Mutations in a nanobody designed against an EthD family reductase

The target is an EthD family reductase from Chloroflexota: MKLVALYKKPADPEAFEKRYFEGHAPLMEQVPGLQEMKITRFKRTLAGEGFYMMVEMDFGDKETFNAAMQSQEMAAAGKDVNEFAADILTLMIAK

The starting nanobody, numbered sequentially along its chain: QVQLVESGGGVVQPGRSLRLSCAASGSFNLILDMGWYRQAPGKQRELVASIFIGMGITNYADSVKGRFTISRDNSKNTMYLQMNSLKPEDTAVYYCYAFISPSRSTSDDGLEDYWGQGTQVTVSS

Structure prediction before any mutation:
């Protein structure tokens, strides 16, 4: 099971990148059971609503995902992202 | 099984406030997401507000942003919807919902939806 974050273009992409990779990503890396964090940046929108960045967080099986969702580390990561990206974030659960 | 019980509905004048409560009880391992949908007569059920429990991230329908606030008391398994500046358009049956993630591998169906019975909110013009 995966947690997927889509970010719209931030007002200041340089500041967003710095906050994400220097602050937020280290918090996510502490979440128990996180197996992979895949980051995709988008070059160009061909049709529809455009996005700036996608992050796929793979937790493997349902038990590992459930444990991660209950962790204090996940709560800390959630508090952090809500401070700098709440208005541009779409968050989804994927299989 | 999870049971969701809404309370706090009623009849109010436009511009007034109501606070809805949703109490979750029963046997469950993890609630991932909780929130409120509403349905007016002859309309489809629509999302009003939700909270992703693990990260504490809230989501609101555009029609209620700035007027409604979702909150949760972890110690009571109770969720609240504070509805301020109510309008006649907010008249609907309000349903609490919860998404439950099973802790055991016997189910492949992913998240399961649970719904309350609904509470009527009427904003008289």
């Amino acid at each position: 099971m995966k947690l997927v974050a889509l970010y719209k273009k931030p007002a200041d992409p340089e500041a967003f990148e710095k906050r994400y990779f220097e602050g937020h990503a280290p918090l996510m890396e502490q979440v128990p059971g996180l197996q992979e964090m895949k980051i995709t940046r988008f070059k160009r929108t061909l049709a529809g609503e455009g996005f700036y960045m996608m992050v796929e967080m793979d937790f493997g099986d349902k038990e590992t995902f459930n444990a991660a969702m209950q962790s204090q580390e996940m709560a800390a990561a959630g508090k952090d992202v809500n401070e700098f990206a709440a208005d541009i974030l779409t968050l989804m659960i994927a299989k | 099984q999870v049971q969701l019980v809404e309370s706090g509905g009623g009849v109010v004048q436009p511009g007034r406030s109501l606070r809805l409560s949703c109490a979750a009880s029963g046997s469950f391992n993890l609630i991932l997401d909780m929130g409120w949908y509403r349905q007016a007569p002859g309309k489809q059920r629509e999302l009003v507000a939700s909270i992703f429990i693990g990260m504490g991230i809230t989501n609101y329908a555009d029609s209620v942003k700035g007027r409604f606030t979702i909150s949760r008391d972890n110690s009571k398994n109770t969720m609240y919807l504070q509805m301020n500046s109510l309008k006649p358009e907010d008249t609907a049956v309000y349903y609490c919902y919860a998404f439950i993630s099973p802790s055991r591998s016997t189910s492949d169906d992913g998240l399961e939806d649970y719904w309350g019975q609904g509470t009527q909110v009427t904003v008289s013009s």

The structures and binding effects described here, however plausible, are computed rather than measured.

1. If Leu30→Phe is made in CDR1, the candidate is predicted to match the baseline, the best design so far. Leucine lies against the target's helical Asn66, Met69 and Gln70. The ring keeps Asn66 and Gln70 but leaves Met69, and binder Ser101 loses its hydrogen bond to Asn66. These losses appear affordable, but the starting design remains the baseline.

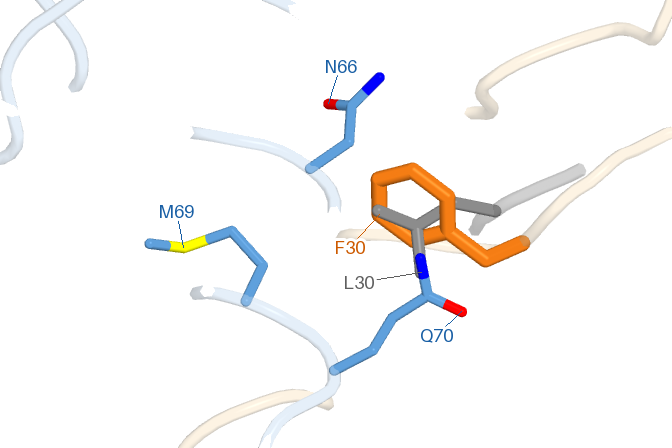
Leu30→Phe beside target Asn66, Met69 and Gln70, with the old side chain gray, the new one orange and target residues blue. Throughout, dashed lines are the polar contacts of just the one model drawn; the text counts only contacts that most of the models share.

2. Leu30→Tyr + Asp109→Asn + Gly110→Leu + Leu111→Pro in the binder greatly weakens predicted binding. Besides Leu30, this replaces CDR3 residues that only graze target Lys62, Ile93 and Lys95. The candidate has no reliable placement on the target, so its contacts cannot be read. Removing a flexible glycine and adding a rigid proline may distort CDR3, though no single mutation can be blamed.

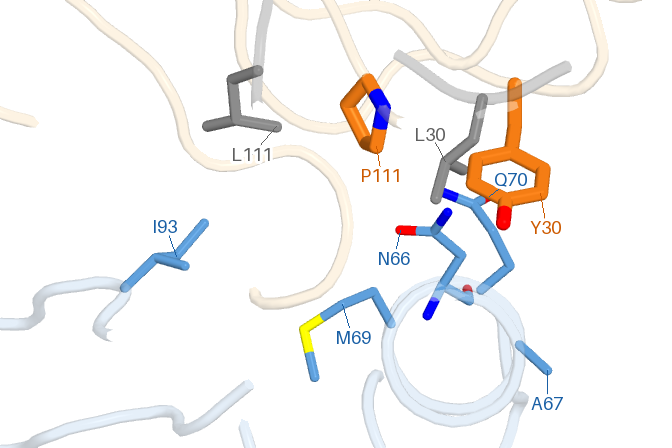
Leu30→Tyr and Leu111→Pro with target Asn66, Ala67, Met69, Gln70 and Ile93.

3. Under Leu32→Ser, predicted binding is far worse. This CDR1 leucine rests on target Phe65 and Met69, and with serine the binding geometry becomes uncertain. A short, polar side chain probably cannot cover so hydrophobic a patch.

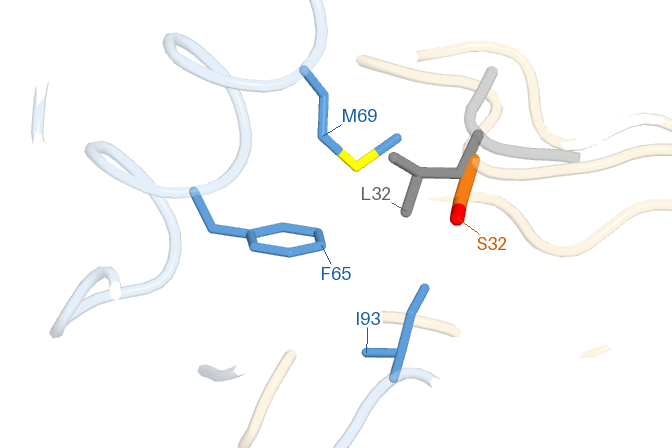
Leu32→Ser with target Phe65, Met69 and Ile93.

4. The prediction for Phe52→Tyr is that binding is sharply down. In CDR2, Phe52 sits between Leu3 and Leu91 on the target's strands and its helical Met69. The tyrosine candidate finds no convincing fit, perhaps because its hydroxyl would have to shed water and crowd in among nonpolar side chains.

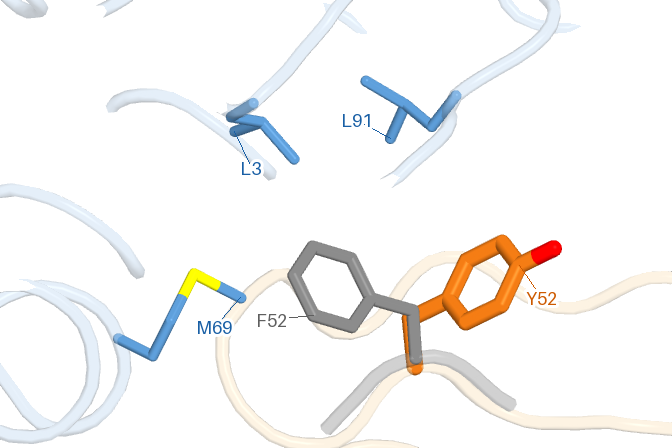
Phe52→Tyr with target Leu3, Met69 and Leu91.

5. Once Gly54→Ile + Met55→Tyr + Asp108→Glu + Gly110→Gln is made, the binder is expected to grip far more loosely than the baseline. In CDR2, Gly54 makes a backbone hydrogen bond with target Ala75, while Met55 nestles against target Leu3, Met74, Ala77 and Gly78. The two CDR3 residues are peripheral. No dependable complex emerges; crowding at CDR2 is a plausible cause, but is not isolated.

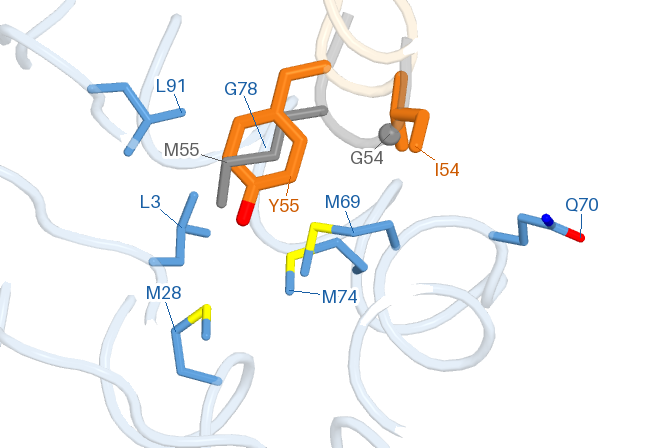
Gly54→Ile and Met55→Tyr with target Leu3, Met28, Met69, Gln70, Met74, Gly78 and Leu91.

6. If Leu30→Phe + Phe52→Trp + Ser103→His + Asp109→Glu goes ahead, the baseline is predicted to be much the better binder. The candidate's position on the target is unresolved. Phe30 is tolerated alone, and CDR3 residues Ser103 and Asp109 have little or no contact to lose, so suspicion falls on tryptophan, which may be too large for the site Phe52 fills.

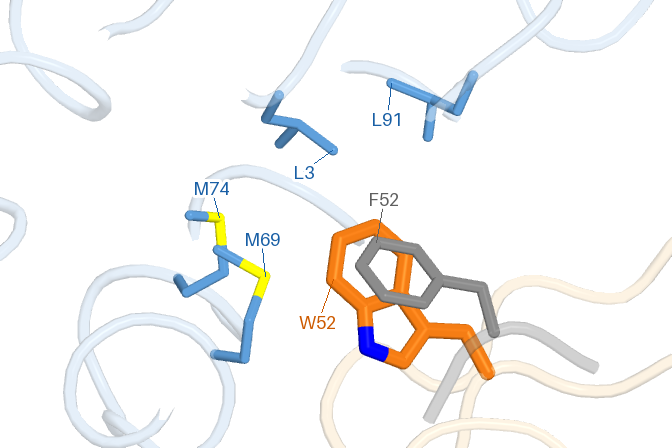
Phe52→Trp with target Leu3, Met69, Met74 and Leu91.

7. Gly54→Arg in the binder severely weakens modelled binding. Glycine brings CDR2 close enough to bond with the backbone of target Ala75, whereas arginine yields no trustworthy arrangement. A long, charged side chain probably suits neither the space nor the nearby target methionines.

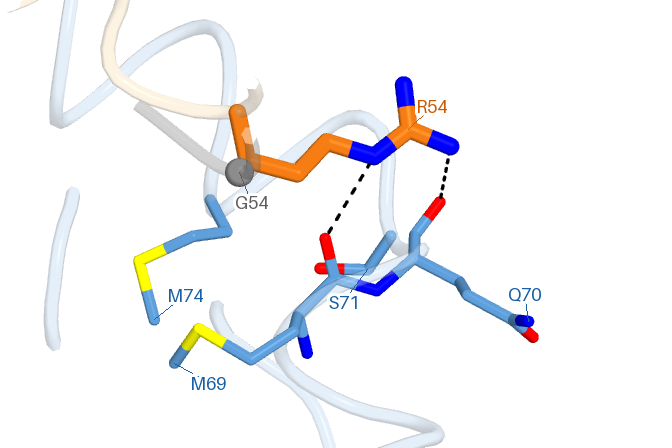
Gly54→Arg with target Met69, Gln70, Ser71 and Met74.

8. Under Asp108→Glu, predicted binding is essentially unaffected. The CDR3 aspartate only brushes target Lys95, and glutamate makes no lasting contact. Keeping the charge at the edge of the interface seems to change little, and the baseline stands.

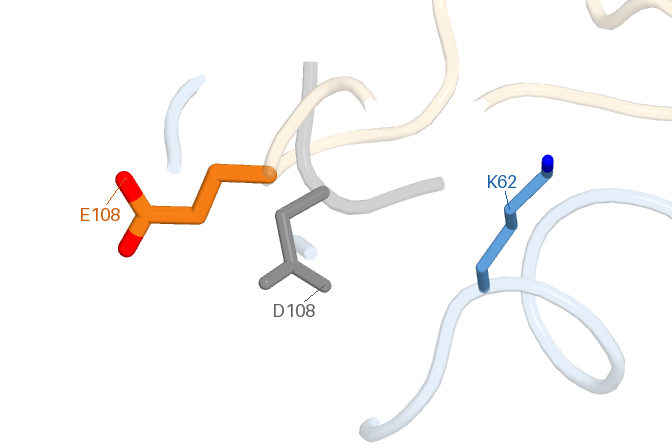
Asp108→Glu with target Lys62.

9. The prediction for Gly54→Ala + Ser107→Leu is that binding is up. Binder position 54 trades its backbone hydrogen bond with target Ala75 for packing against Met69. Position 107 in CDR3 has no steady contact before or after, so the added methyl is the likelier contributor, although it is not tested alone. Both mutations enter the baseline.

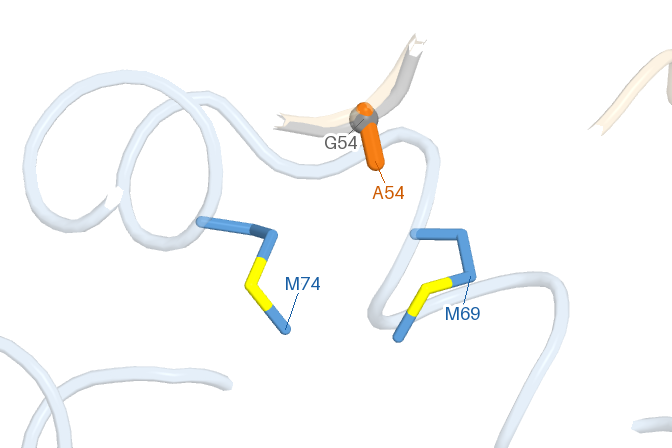
Gly54→Ala with target Met69 and Met74.

10. Once Phe52→Asp is made, the binder is expected to hold the target far more loosely than the baseline does. The ring that meets target Leu3, Met69 and Leu91 is gone, and no clear binding mode remains. A carboxylate would presumably underfill this site and be costly to bury.

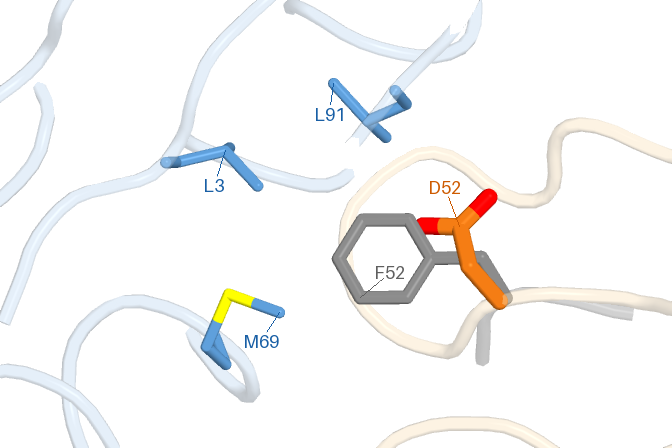
Phe52→Asp with target Leu3, Met69 and Leu91.

11. If Met55→Ser goes ahead, the baseline is predicted to be the better binder by far. Met55 now lies along target Met74, Ala77 and Gly78, with a backbone hydrogen bond to Asn82. The serine candidate cannot be placed reliably. Since serine has the same backbone groups, the long nonpolar side chain is probably what is missed.

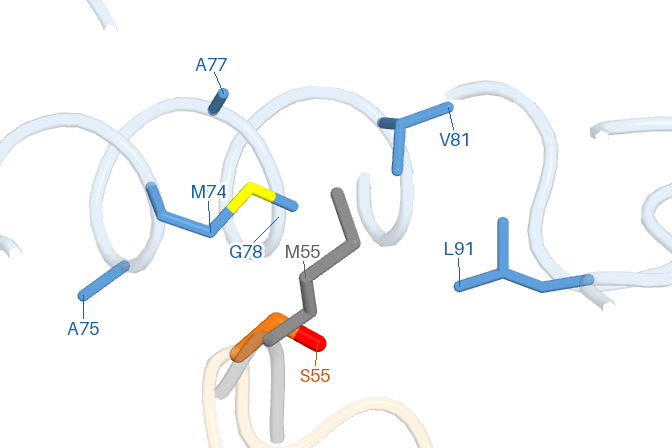
Met55→Ser with target Met74, Ala75, Ala77, Gly78, Val81 and Leu91.

12. Gly56→Ala + Leu107→Ser + Asp109→Ile + Leu111→Tyr in the binder strengthens predicted binding. In CDR2, Ala56 turns a faint contact with target Asn82 into a backbone hydrogen bond. In CDR3, Ile109 leans on target Lys95, where aspartate only skims Met1 and Lys62. Tyr111 keeps leucine's contact with target Met1, adds Phe65 and hydrogen-bonds to Asn66, as suits a ring with a polar tip. The restored Ser107 has no steady partner. Elsewhere, binder Leu32 reaches target Ile93 and binder Asp108 forms a salt bridge with Lys95, while binder Ser101 loses its bond to Asn66. The credit cannot be divided, and all four mutations join the baseline.

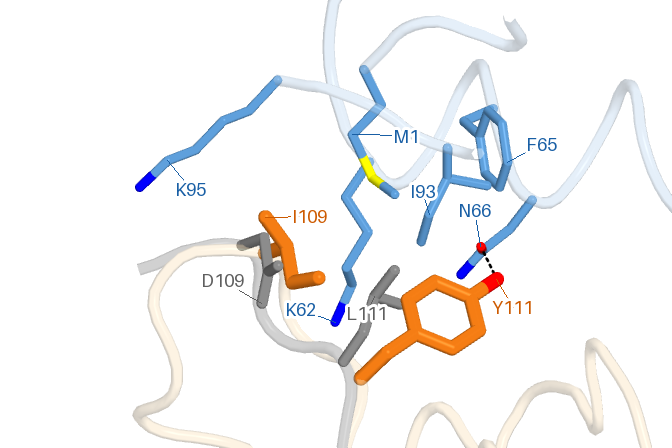
Asp109→Ile and Leu111→Tyr with target Met1, Lys62, Phe65, Asn66, Ile93 and Lys95.

13. Under Phe99→Tyr + Ile109→Asp, predicted binding is about the same. In CDR3, residue 99 largely withdraws from target Ile93, residue 109 gives up target Lys95 for a glancing contact with Lys62, and Asp108 loses its salt bridge. The lost contacts do not explain the even result, and may simply matter little. Neither mutation is kept.

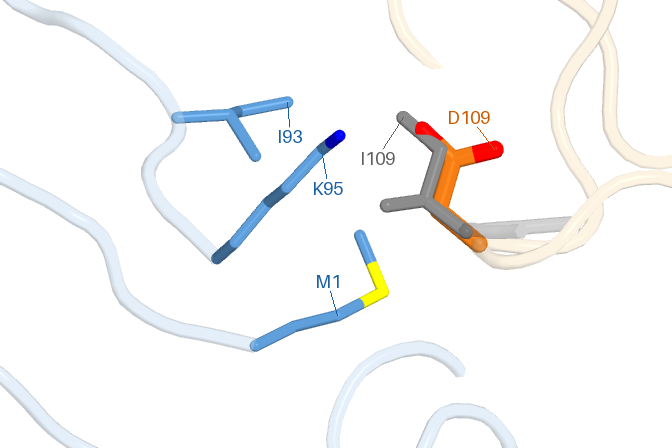
Ile109→Asp with target Met1, Ile93 and Lys95.

14. The prediction for Ser101→Lys is that binding is down. This CDR3 serine lightly touches target Lys62 and Asn66. Lysine presses against Asn66, and binder Ile109 and Tyr111 gain contacts with target Met1 and Asn66 respectively, but binder Leu30 leaves Met69. That loss, or a positive charge placed near Lys62, may outweigh the gains.

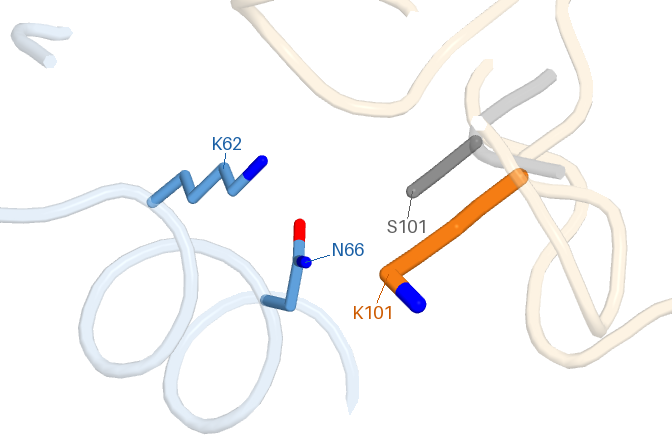
Ser101→Lys with target Lys62 and Asn66.

15. Once Phe52→Leu + Ala54→Leu + Ser101→Thr + Tyr111→Ala is made, the expected grip is far looser than the baseline's. The mutations reshape two CDR2 residues that meet target Met69, alter the lightly engaged Ser101, and remove the ring serving target Met1, Phe65 and Asn66. No credible complex results, and several of these changes could be responsible.

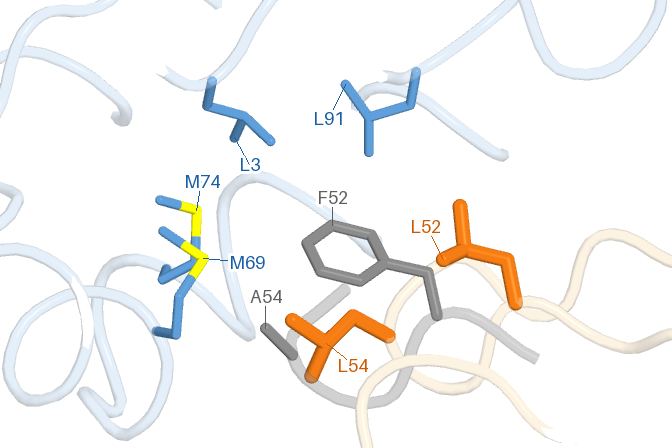
Phe52→Leu and Ala54→Leu with target Leu3, Met69, Met74 and Leu91.

16. If Ile109→Tyr + Tyr111→Thr goes ahead, the baseline is predicted to remain the better binder. Tyr109 preserves the contact with target Lys95, but Thr111 scarcely reaches target Met1 and loses Phe65 and Asn66. Binder Ser101 regains its hydrogen bond to Asn66, apparently too little to replace the ring at 111.

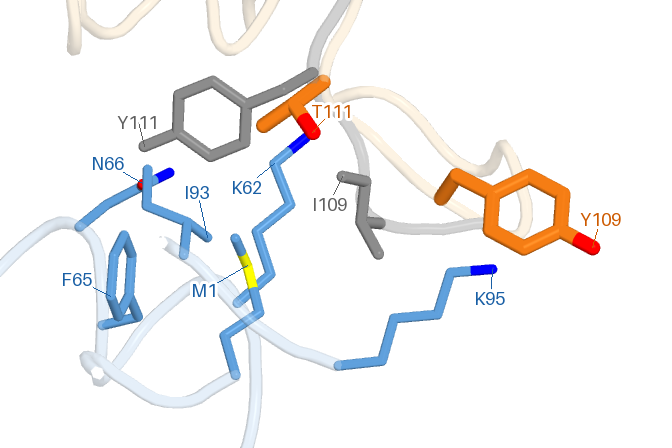
Ile109→Tyr and Tyr111→Thr with target Met1, Lys62, Phe65, Asn66, Ile93 and Lys95.

17. Under Ser101→Asp, predicted binding is better. Where serine is only just in contact, aspartate settles against target Lys62, forms a salt bridge with it and hydrogen-bonds to Asn66. Binder Tyr111 also gains contact with Lys62. Given the opposite result with lysine, charge complementarity is the likely explanation. Asp101 enters the baseline.

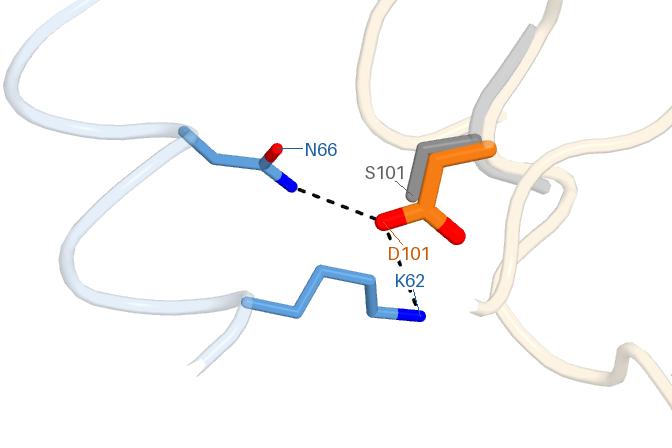
Ser101→Asp with target Lys62 and Asn66.

18. Leu32→Trp in the binder greatly weakens computed binding. Tryptophan keeps target Phe65 and Ile93, adds Met1 and a hydrogen bond to Asn66, but loses Met69. Binder Leu30 also parts from Met69, and binder Tyr111 from Phe65. The bulky ring seems to win its contacts by displacing its neighbors from the hydrophobic patch.

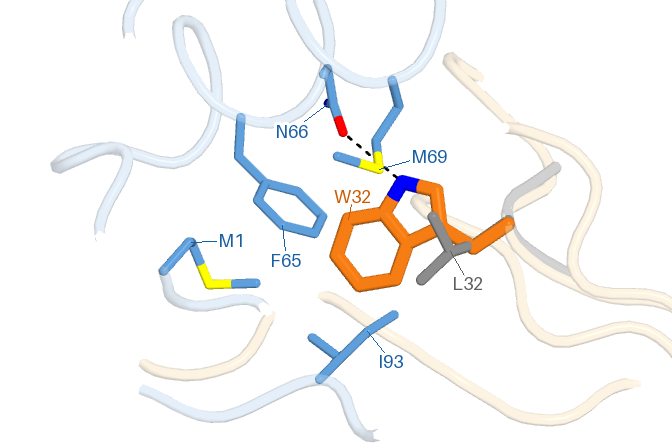
Leu32→Trp with target Met1, Phe65, Asn66, Met69 and Ile93.

19. The prediction for Leu30→Ala + Asp108→Asn is that binding is down. Ala30 retains target Asn66 but falls short of Met69 and Gln70, and Asn108 loses a marginal contact with target Lys95. Binder Ile109 gains a backbone hydrogen bond to target Lys62, while binder Phe99 leaves Ile93. Reduced packing at position 30 is a plausible cause, though the lost charge may contribute.

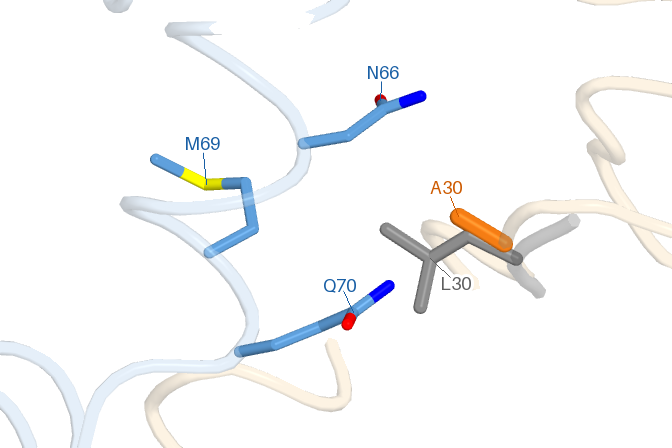
Leu30→Ala with target Asn66, Met69 and Gln70.

The best design is candidate 17, which differs from the start by Gly54→Ala + Gly56→Ala + Ser101→Asp + Asp109→Ile + Leu111→Tyr. It is predicted to bind far better than the start, with a confidently modelled interface.

Its sequence: QVQLVESGGGVVQPGRSLRLSCAASGSFNLILDMGWYRQAPGKQRELVASIFIAMAITNYADSVKGRFTISRDNSKNTMYLQMNSLKPEDTAVYYCYAFIDPSRSTSDIGYEDYWGQGTQVTVSS

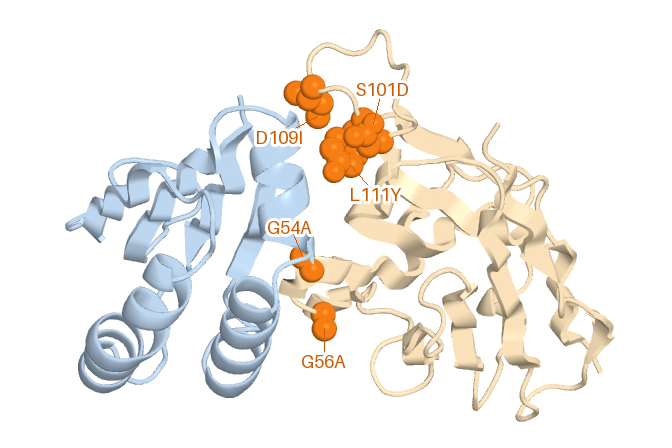
The whole final complex, with the target pale blue, the binder pale orange and side chains that differ from the start as orange spheres.

The predictions favor a closely fitted hydrophobic core around target Met69. Binder Leu32 covers target Phe65, Met69 and Ile93; binder Phe52 sits among Leu3, Met69 and Leu91; and binder Met55 lies along Met74, Ala77 and Gly78. Every replacement tried at these three positions fares far worse. Beside them, binder position 30 accepts leucine or phenylalanine, and the favored CDR2 has small alanines at 54 and 56, each introduced alongside other mutations.

In CDR3, the predictions favor aspartate at 101, facing target Lys62 and Asn66, and probably tyrosine at 111, which combines packing with a hydrogen bond. Binder positions 99 and 107 to 109 appear more permissive. The changes to avoid are small polar residues at 32, 52 or 55, tryptophan at 32, even an added hydroxyl at 52, a large side chain at 54, a positive charge at 101 and, less certainly, shortened side chains at 30 and 111.